# Fitting a nanobody to a helical patch edged with charge

How does a binder cover exposed hydrocarbon when charges of both signs surround it? On homeodomain-only protein-like isoform X6, from Elasmobranchii, the helical site offers leucine, methionine and isoleucine beside serines, acids and arginines. Burying the first group is generally favorable, but polar groups that give up their water need new partners.

Target sequence: MEATALEPGAMHRGTAGNCDPLATLKADQIQLLEDNFARRRQPDASSLMLISAECGLTEEATALWFKQRNAKWRQSEGFPPESTSVKD

Starting nanobody (VHH): QVQLQESGGGLVQAGGSLRLSCAASGSSLSSYVVGWYRQAPGKEREFVAGITRRGYTVYADSVKGRFTISRDNDTVYLQMNSLKPEDTAVYYCAADRYYISSDEDENAYWGQGTQVTVSS

Predicted complex (target, then binder):
């Protein structure tokens, strides 16, 4: 009746093309991230640390999620890709 | 409506210890993210330590190893050991169902602050 001790959690140490820590997010992780995005699209450093701790993600992965989510939000709102040119 | 009250501040010599408490009026903090922030005169408010709803703790690098945040039912504590003069500031607790921004207080509840003064 012993619970499994530890699962190794094969470390995701690839390049961006080999390993995407955001590809395996669970529904509750996604919900927490989306709730915080709706509240504030760019969390400050202290918020990021706390969100990462609750989600079980590294701060880098969490920051990446918000960066990608912001890009998606800008696209859906029709904003310029990065505010460089006044052309469409 | 949640009202927060800090206590435990004061004057202490360098190397000393203080324990700050944060309690909500008529309510429990157990379902909130709670953070401690501090602001010295002429400086911006900075994050000190936080505790998530599930009890994970996070610390600013400047206080790691010296400060410990904890929760006991309705009260959140900040144990401050090995205090240094640069820890002198007004300390604020803040609570929110989501994650608190240091410069956003529209949806977070903030206490009035408690002064901590560390003399050499």
């Amino acid at each position: 009746m012993e619970a499994t001790a530890l699962e190794p959690g094969a470390m995701h140490r690839g390049t961006a093309g080999n390993c995407d820590p955001l590809a395996t997010l669970k529904a509750d992780q996604i919900q927490l991230l989306e709730d915080n995005f709706a509240r504030r699209r760019q969390p400050d450093a202290s918020s990021l640390m706390l969100i990462s701790a609750e989600c079980g993600l590294t701060e880098e992965a969490t920051a990446l999620w918000f960066k990608q989510r912001n890009a998606k939000w800008r696209q859906s709102e029709g904003f310029p890709p990065e505010s460089t040119s006044v052309k469409d | 409506q949640v009202q927060l009250q800090e206590s435990g501040g004061g004057l202490v010599q360098a190397g000393g210890s203080l324990r700050l408490s944060c309690a909500a009026s008529g309510s429990s903090l157990s379902s909130y993210v709670v953070g401690w922030y501090r602001q010295a005169p002429g400086k911006e408010r900075e994050f000190v330590a936080g505790i998530t709803r599930r009890g994970y703790t996070v610390y600013a690098d400047s206080v790691k190893g010296r400060f410990t945040i904890s929760r006991d039912n309705d009260t959140v504590y900040l144990q401050m050991n090995s205090l240094k003069p640069e820890d002198t500031a007004v300390y604020y607790c803040a609570a929110d169902r989501y994650y608190i921004s240091s410069d956003e207080d529209e949806n977070a509840y903030w206490g009035q602050g408690t002064q901590v003064t560390v003399s050499s």

Numbering runs sequentially along each chain and follows no antibody scheme. All structures and binding outcomes here are computed by a model, and none is measured.

At the start, the binder's CDR2 loop gathers around target Glu54, its Val33 and Phe47 rest on target Leu50 and Met49 respectively, and CDR3 reaches target Arg39, Asp44 and Ser47. Every substitution is in the binder, and each variant is compared with the parent, the best design up to that point.

## 1. What do p.Tyr99Thr, p.Ser102Ala and p.Glu106Tyr do together?

Predicted binding is much stronger, and this variant becomes the parent. In CDR3, Tyr99 lies across target Leu32, Asn36, Leu50 and Ile51 and hydrogen-bonds to Glu54. The smaller Thr99 keeps Ile51, rests against Ser47 and bonds to its backbone. Ala102 gives up the serine's hydrogen bonds to target Asp44, while Tyr106 meets target Arg40 where the glutamate has no lasting contact. The credit cannot be divided among the three.

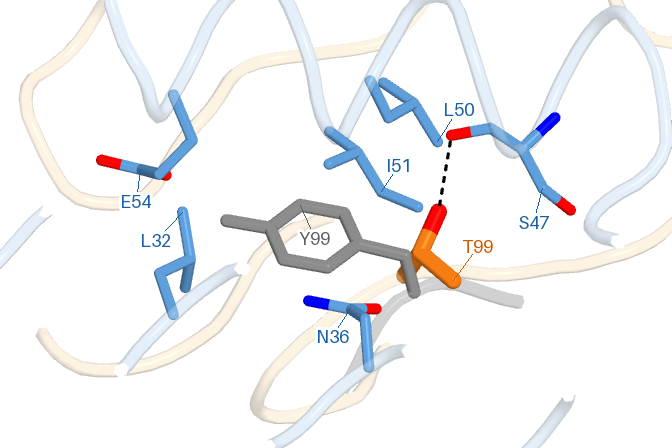
The p.Tyr99Thr site with target Leu32, Ser47, Leu50, Ile51 and Glu54, showing the old side chain in gray, the new in orange and target residues in blue. In every panel, a dashed line is a polar contact in that particular model; only those that persist from model to model count as bonds in the text.

## 2. How does p.Tyr106Asp fare?

It ranks lower than the parent. Asp106 still lies against target Arg40 and adds a salt bridge, while binder Arg54 loses its backbone hydrogen bond to target Glu54. An aromatic face may suit Arg40 better than an exposed charge pair, which must compete with water.

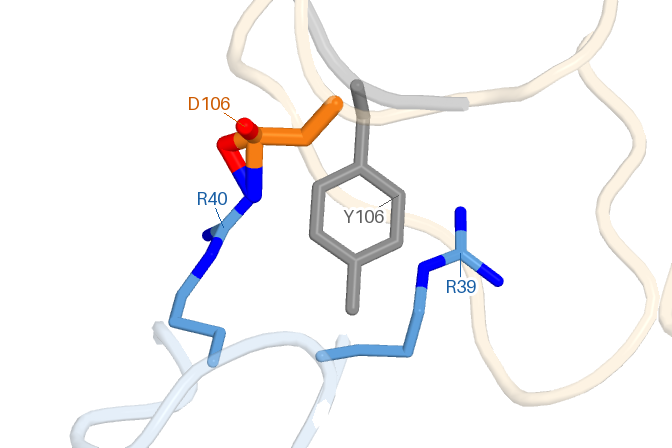
The p.Tyr106Asp substitution beside target Arg39 and Arg40.

## 3. What follows from p.Arg53Asn, p.Thr99Leu and p.Ala102Asn?

The modelled interaction gets much weaker, with no reliable placement of the binder. In the parent, Arg53 of CDR2 forms a salt bridge with target Glu54, Thr99 bonds to target Ser47, and Ala102 only grazes target Asp44. Losing the charge or the hydroxyl could matter, but neither is tested alone here.

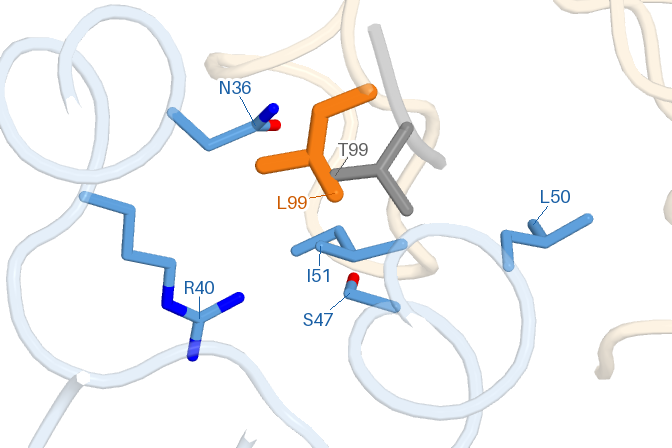
The p.Thr99Leu substitution among target Asn36, Arg40, Ser47, Leu50 and Ile51.

## 4. And p.Gly50Tyr with p.Tyr59Phe and p.Tyr98Val?

This variant scores far below the parent, and its pose is uncertain. The parent's Gly50 and Tyr59, in CDR2, just brush target Leu50 and Met49 respectively, while Tyr98 covers target Asp35 and Arg39. A ring at position 50 may crowd the interface, and valine may cover too little at 98.

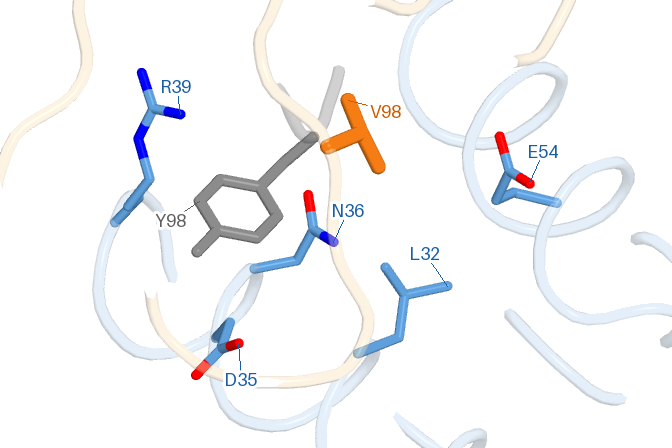
The p.Tyr98Val substitution near target Asp35, Asn36 and Arg39, with the variant laid onto the parent's pose.

## 5. What does p.Gly50Arg do by itself?

Predicted binding is far weaker, and the model finds no convincing complex. Glycine has no side chain, so its slight contact with target Leu50 may reflect space that the target needs. Arginine would put both bulk and charge beside that nonpolar residue.

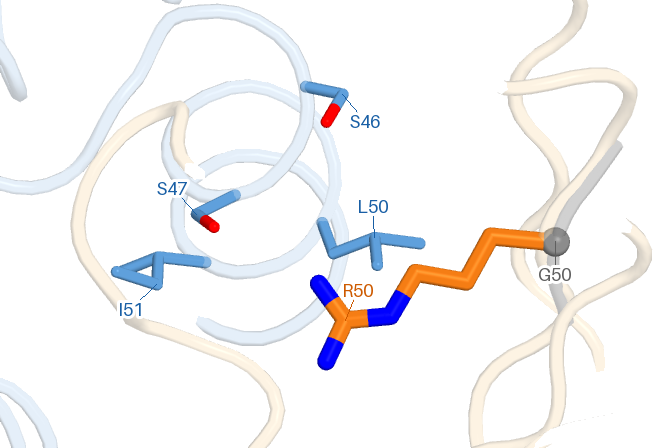
The p.Gly50Arg substitution near target Ser46, Ser47, Leu50 and Ile51, with the variant laid onto the parent's pose.

## 6. Where do p.Tyr98Trp, p.Thr99Ala and p.Asn107Asp leave the design?

It ranks far lower. Trp98 keeps target Asp35 but loses the tyrosine's contact with Arg39. Ala99 still touches target Ser47 and Ile51 but has no hydroxyl for the backbone hydrogen bond. Asp107, like the asparagine, hardly reaches target Arg39, and binder Phe47 leaves target Leu50. Any of these losses could contribute.

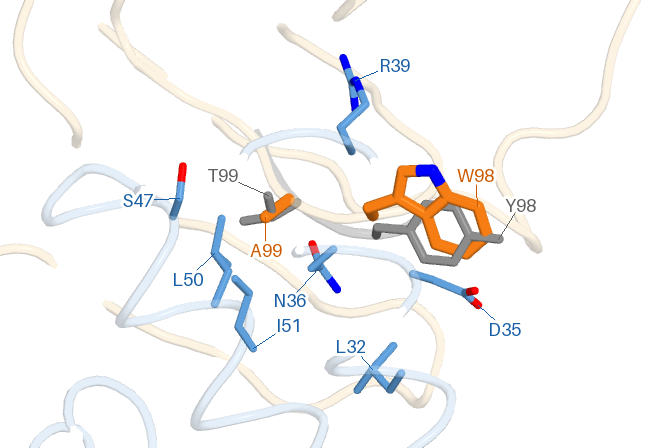
The p.Thr99Ala and p.Tyr98Trp substitutions with target Asp35, Arg39, Ser47 and Ile51.

## 7. What is the effect of p.Arg53Tyr?

The modelled interaction weakens sharply. Arg53 holds target Glu54 through a salt bridge and a backbone hydrogen bond, whereas Tyr53 merely leans on it. Neighboring binder Arg54 loses its backbone bond to that glutamate too. A positive charge here probably helps seat CDR2 around the acid.

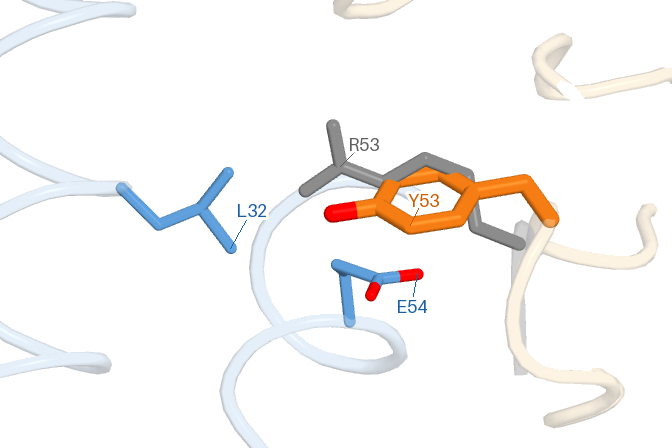
The p.Arg53Tyr substitution with target Leu32 and Glu54.

## 8. How does p.Val58Met compare?

It scores far below the parent and yields no trustworthy pose. Val58, in CDR2, sits against target Met49. Methionine is also nonpolar, so shape is the likelier issue: a long, flexible chain may not fit where a compact, branched one does.

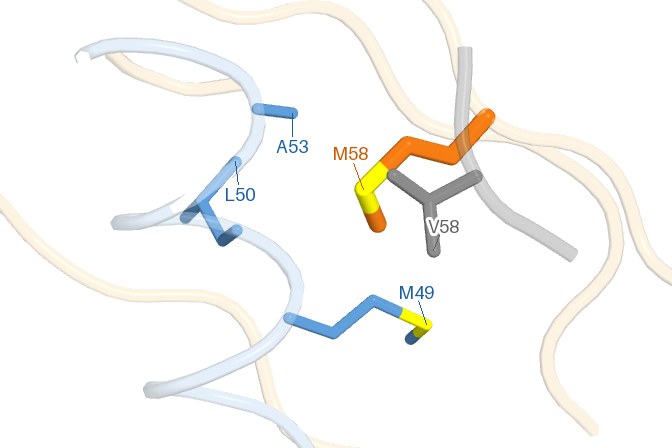
The p.Val58Met substitution beside target Met49, Leu50 and Ala53.

## 9. What comes of p.Ala102Arg, p.Tyr106Val and p.Asn107Arg?

Predicted binding is weaker. Arg102 hydrogen-bonds to target Asp44 through its backbone, with no salt bridge, and Val106 loses the tyrosine's contact with target Arg40. Arg107 lies along target Arg39 and bonds to its backbone, but brings like charges together. The loss of the ring at 106 is one plausible cause.

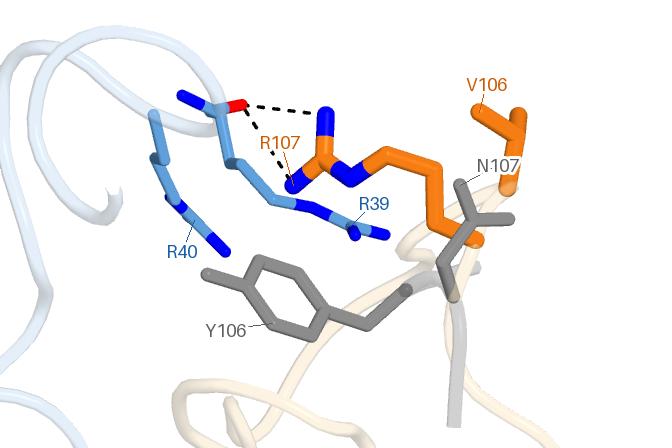
The p.Asn107Arg and p.Tyr106Val substitutions with target Arg39 and Arg40.

## 10. What about p.Gly50Lys, p.Ile100Met and p.Asn107Ser?

The variant ranks much lower, with no dependable binding geometry. In the parent, the Ile100 backbone bonds to target Ser47, and Asn107 scarcely meets target Arg39. Lysine again fills the space at Gly50 beside target Leu50, which may be enough, though the other substitutions could add to the effect.

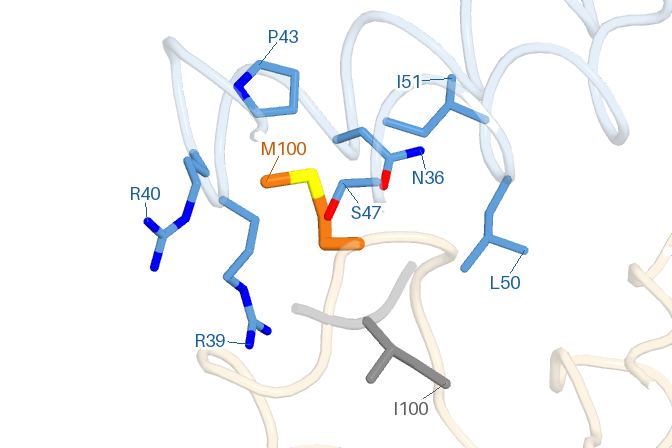
The p.Ile100Met substitution near target Arg40, Ser47, Leu50 and Ile51.

## 11. What does p.Asn107Arg do alone?

Predicted binding is essentially unchanged, and the parent stays. Arg107 again gains packing and a hydrogen bond at target Arg39. Charge repulsion may offset this, as may the lost bonds from binder Ile100 to target Ser47 and binder Ser101 to target Asp44. The drop in variant 9 therefore probably involves position 102 or 106.

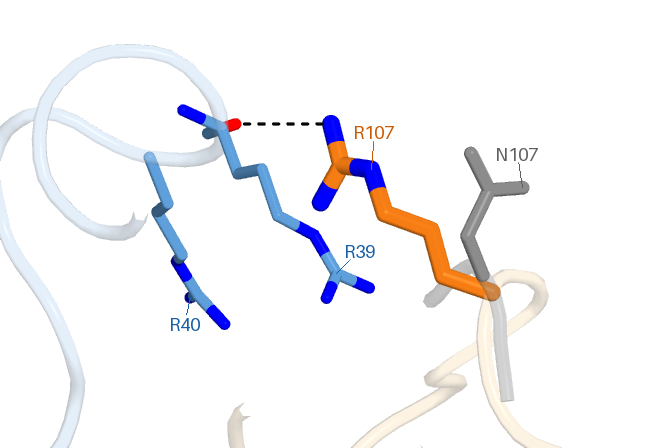
The p.Asn107Arg substitution next to target Arg39 and Arg40.

## 12. How do p.Val33Trp, p.Asp96Glu and p.Asn107Trp work out?

The modelled interaction gets far weaker, and the binder's position is unresolved. The parent's Val33, in CDR1, touches target Leu50, its Asp96 forms a salt bridge with target Arg39, and Asn107 skims that arginine. All three side chains grow, so crowding is plausible, but its source is unclear.

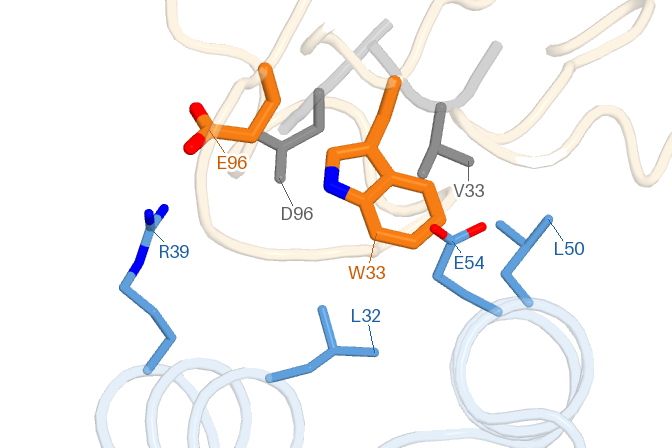
The p.Val33Trp and p.Asp96Glu substitutions with target Leu32, Arg39, Leu50 and Glu54.

## 13. What happens with p.Glu104Trp?

This variant scores above the parent and replaces it. Glu104, in CDR3, has a salt bridge with target Arg40, yet Trp104 makes no persistent target contact. Elsewhere, framework Tyr37 gains a hydrogen bond to target Ser46, and binder Arg54 trades a backbone bond to target Glu54 for packing. Those shifts also appear in variants 2 and 9, which rank lower, so the contacts do not explain the gain. An effect on the loop's shape is possible.

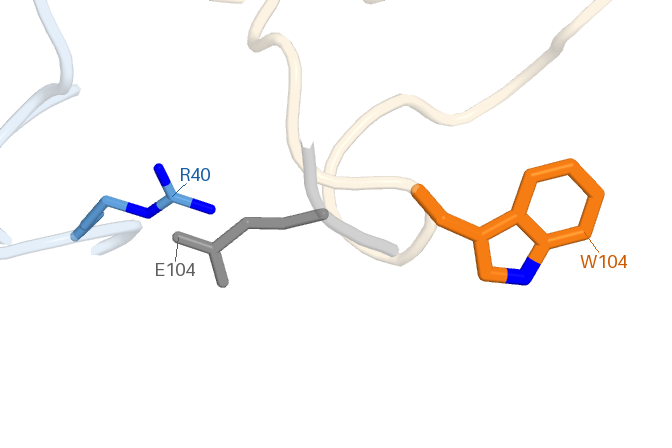
The p.Glu104Trp substitution with target Arg40.

## 14. Where does p.Asn107Val rank?

It ranks lower than the new parent. Asn107 now has no regular target contact, and Val107 only grazes target Arg39. However, binder Asp103 loses a salt bridge with target Arg40, and Tyr106 no longer rests on Arg39. The branched side chain may disturb this part of CDR3 indirectly.

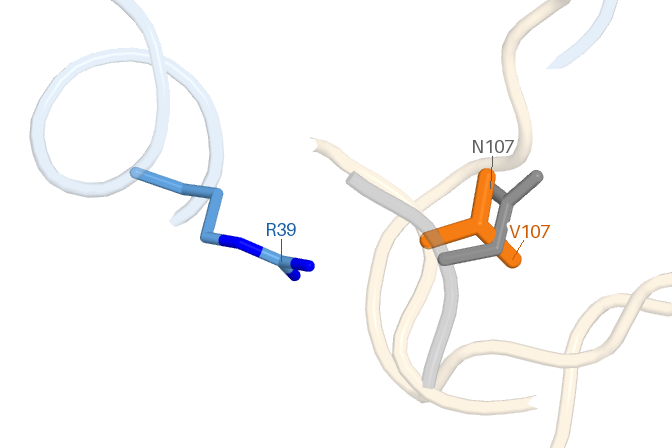
The p.Asn107Val substitution near target Arg39.

## 15. What does p.Tyr56Arg bring?

Predicted binding is weaker. Like the tyrosine, Arg56 of CDR2 sits on target Ala53, and it adds hydrogen bonds to the backbone of Ala53 and Glu54. Binder Arg53 and Arg54 gain salt bridges with target Glu54 and Asp28 respectively. Against that, binder Thr52 loses its bond to Glu54 and Tyr37 leaves target Ser46, so the new polar contacts may come at the expense of overall fit.

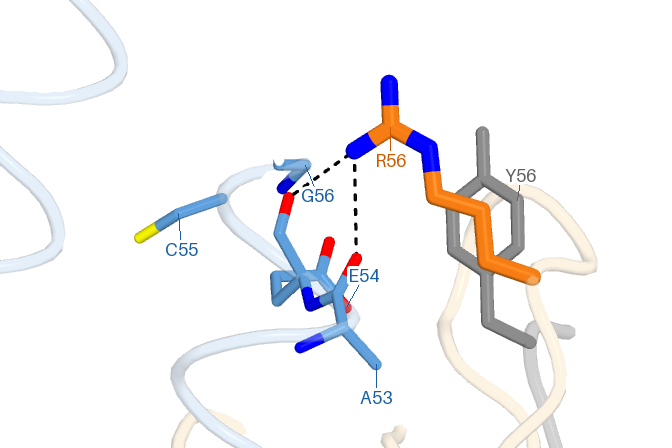
The p.Tyr56Arg substitution beside target Ala53, Glu54, Cys55 and Gly56.

## 16. How does the design respond to p.Ser101Asn?

The modelled interaction gets weaker. Ser101, in CDR3, hydrogen-bonds to target Arg40 and Asp44, while Asn101 bonds instead to Ser47 and the Asp44 backbone. Binder Asp96 and Thr99 pick up Arg40, but framework Tyr37 and Phe47 lose target Ser46 and Leu50 respectively. The longer side chain seems to shift the binder at the framework's expense.

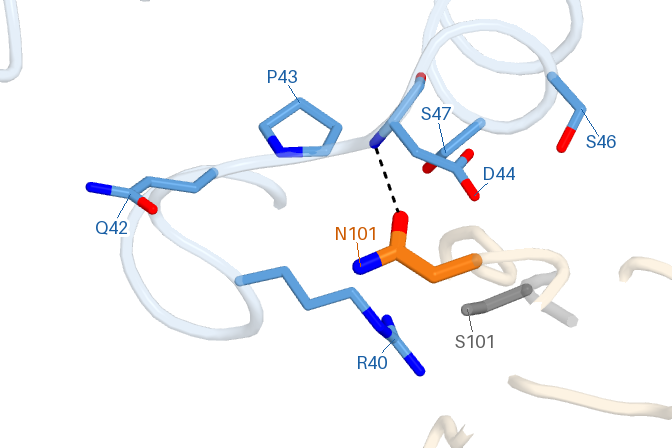
The p.Ser101Asn substitution among target Arg40, Asp44, Ser46 and Ser47.

## 17. What results from p.Thr57Ala, p.Tyr98Lys and p.Asn107Val?

The variant scores far below the parent, without a credible pose. Binder Thr57 and Asn107 have no stable target contacts in the parent, whereas Tyr98 spans target Asp35 and Arg39. Lysine might suit the acid but would repel the arginine. Since p.Asn107Val alone costs less, the substitution at 98 or 57 probably adds to the drop.

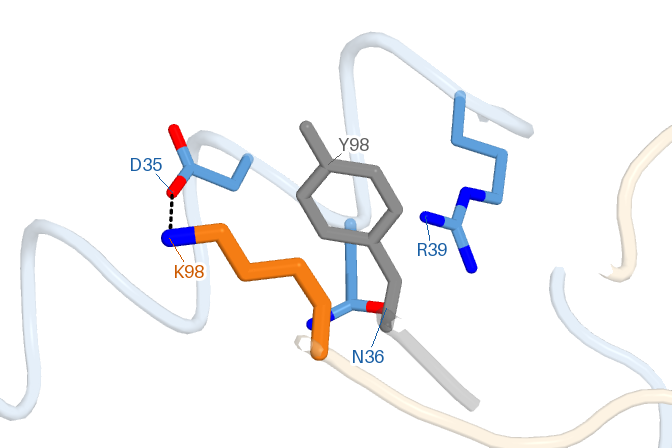
The p.Tyr98Lys substitution near target Asp35, Asn36 and Arg39.

## 18. What do p.Tyr56Arg, p.Tyr98Lys and p.Ile100Thr do in combination?

Predicted binding is much weaker, and no clear pose emerges. The parent's rings at 56 and 98 go, from beside target Ala53 and from Asp35 and Arg39. Ile100 touches target Leu50 and bonds through its backbone to Ser47. Threonine could keep those bonds but offers less nonpolar surface. The drop exceeds that of p.Tyr56Arg alone, which suggests a part for position 98 or 100.

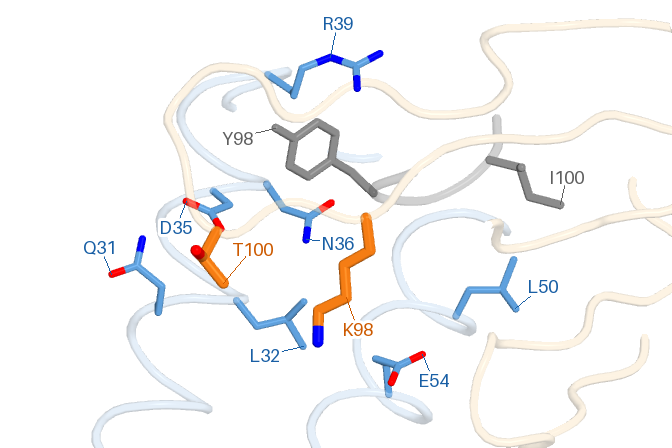
The p.Tyr98Lys and p.Ile100Thr substitutions with target Asp35, Arg39 and Leu50, the variant laid onto the parent's pose.

## What does this target want from a binder?

The best design is variant 13, carrying p.Tyr99Thr, p.Ser102Ala, p.Glu104Trp and p.Glu106Tyr. It ranks far higher than the start, and its predicted interface is moderately confident.

Final sequence: QVQLQESGGGLVQAGGSLRLSCAASGSSLSSYVVGWYRQAPGKEREFVAGITRRGYTVYADSVKGRFTISRDNDTVYLQMNSLKPEDTAVYYCAADRYTISADWDYNAYWGQGTQVTVSS

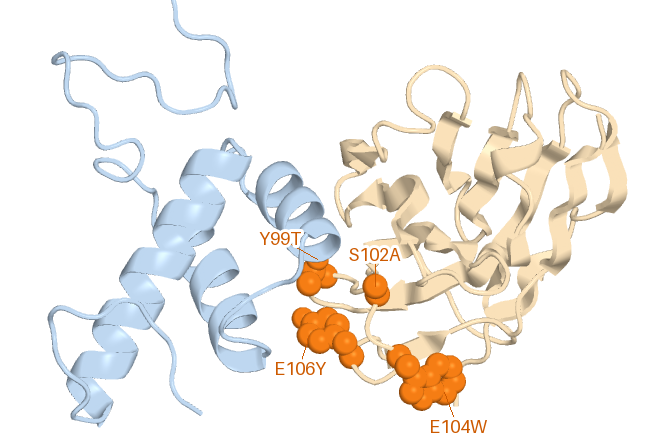
The final complex, with the target in pale blue, the binder in pale orange and side chains that differ from the start as orange spheres.

At target Met49 and Leu50, the predictions favor the nonpolar cover of binder Val33, Phe47, Val58 and Ile100, with position 50 left as glycine. At target Glu54 they favor a positive Arg53, accompanied by Thr52 and Arg54, with the Tyr56 ring on neighboring Ala53.

In CDR3 they favor small hydroxyl side chains: Ser101 between target Arg40 and Asp44, and Thr99 against Ser47. Around target Arg39 and Arg40, the preferred design uses the rings of Tyr98 and Tyr106 alongside salt bridges from Asp96 and Asp103. The evidence for positions 33, 96, 98, 99 and 100 comes only from combined substitutions, and the benefit of Trp104 remains unexplained.

The predictions argue against bulk at binder position 50, methionine at 58, tyrosine at 53, asparagine at 101 and valine at 107. They also argue against trading the rings at 56 and 106 for charges: in both cases new salt bridges appear, yet predicted binding is weaker.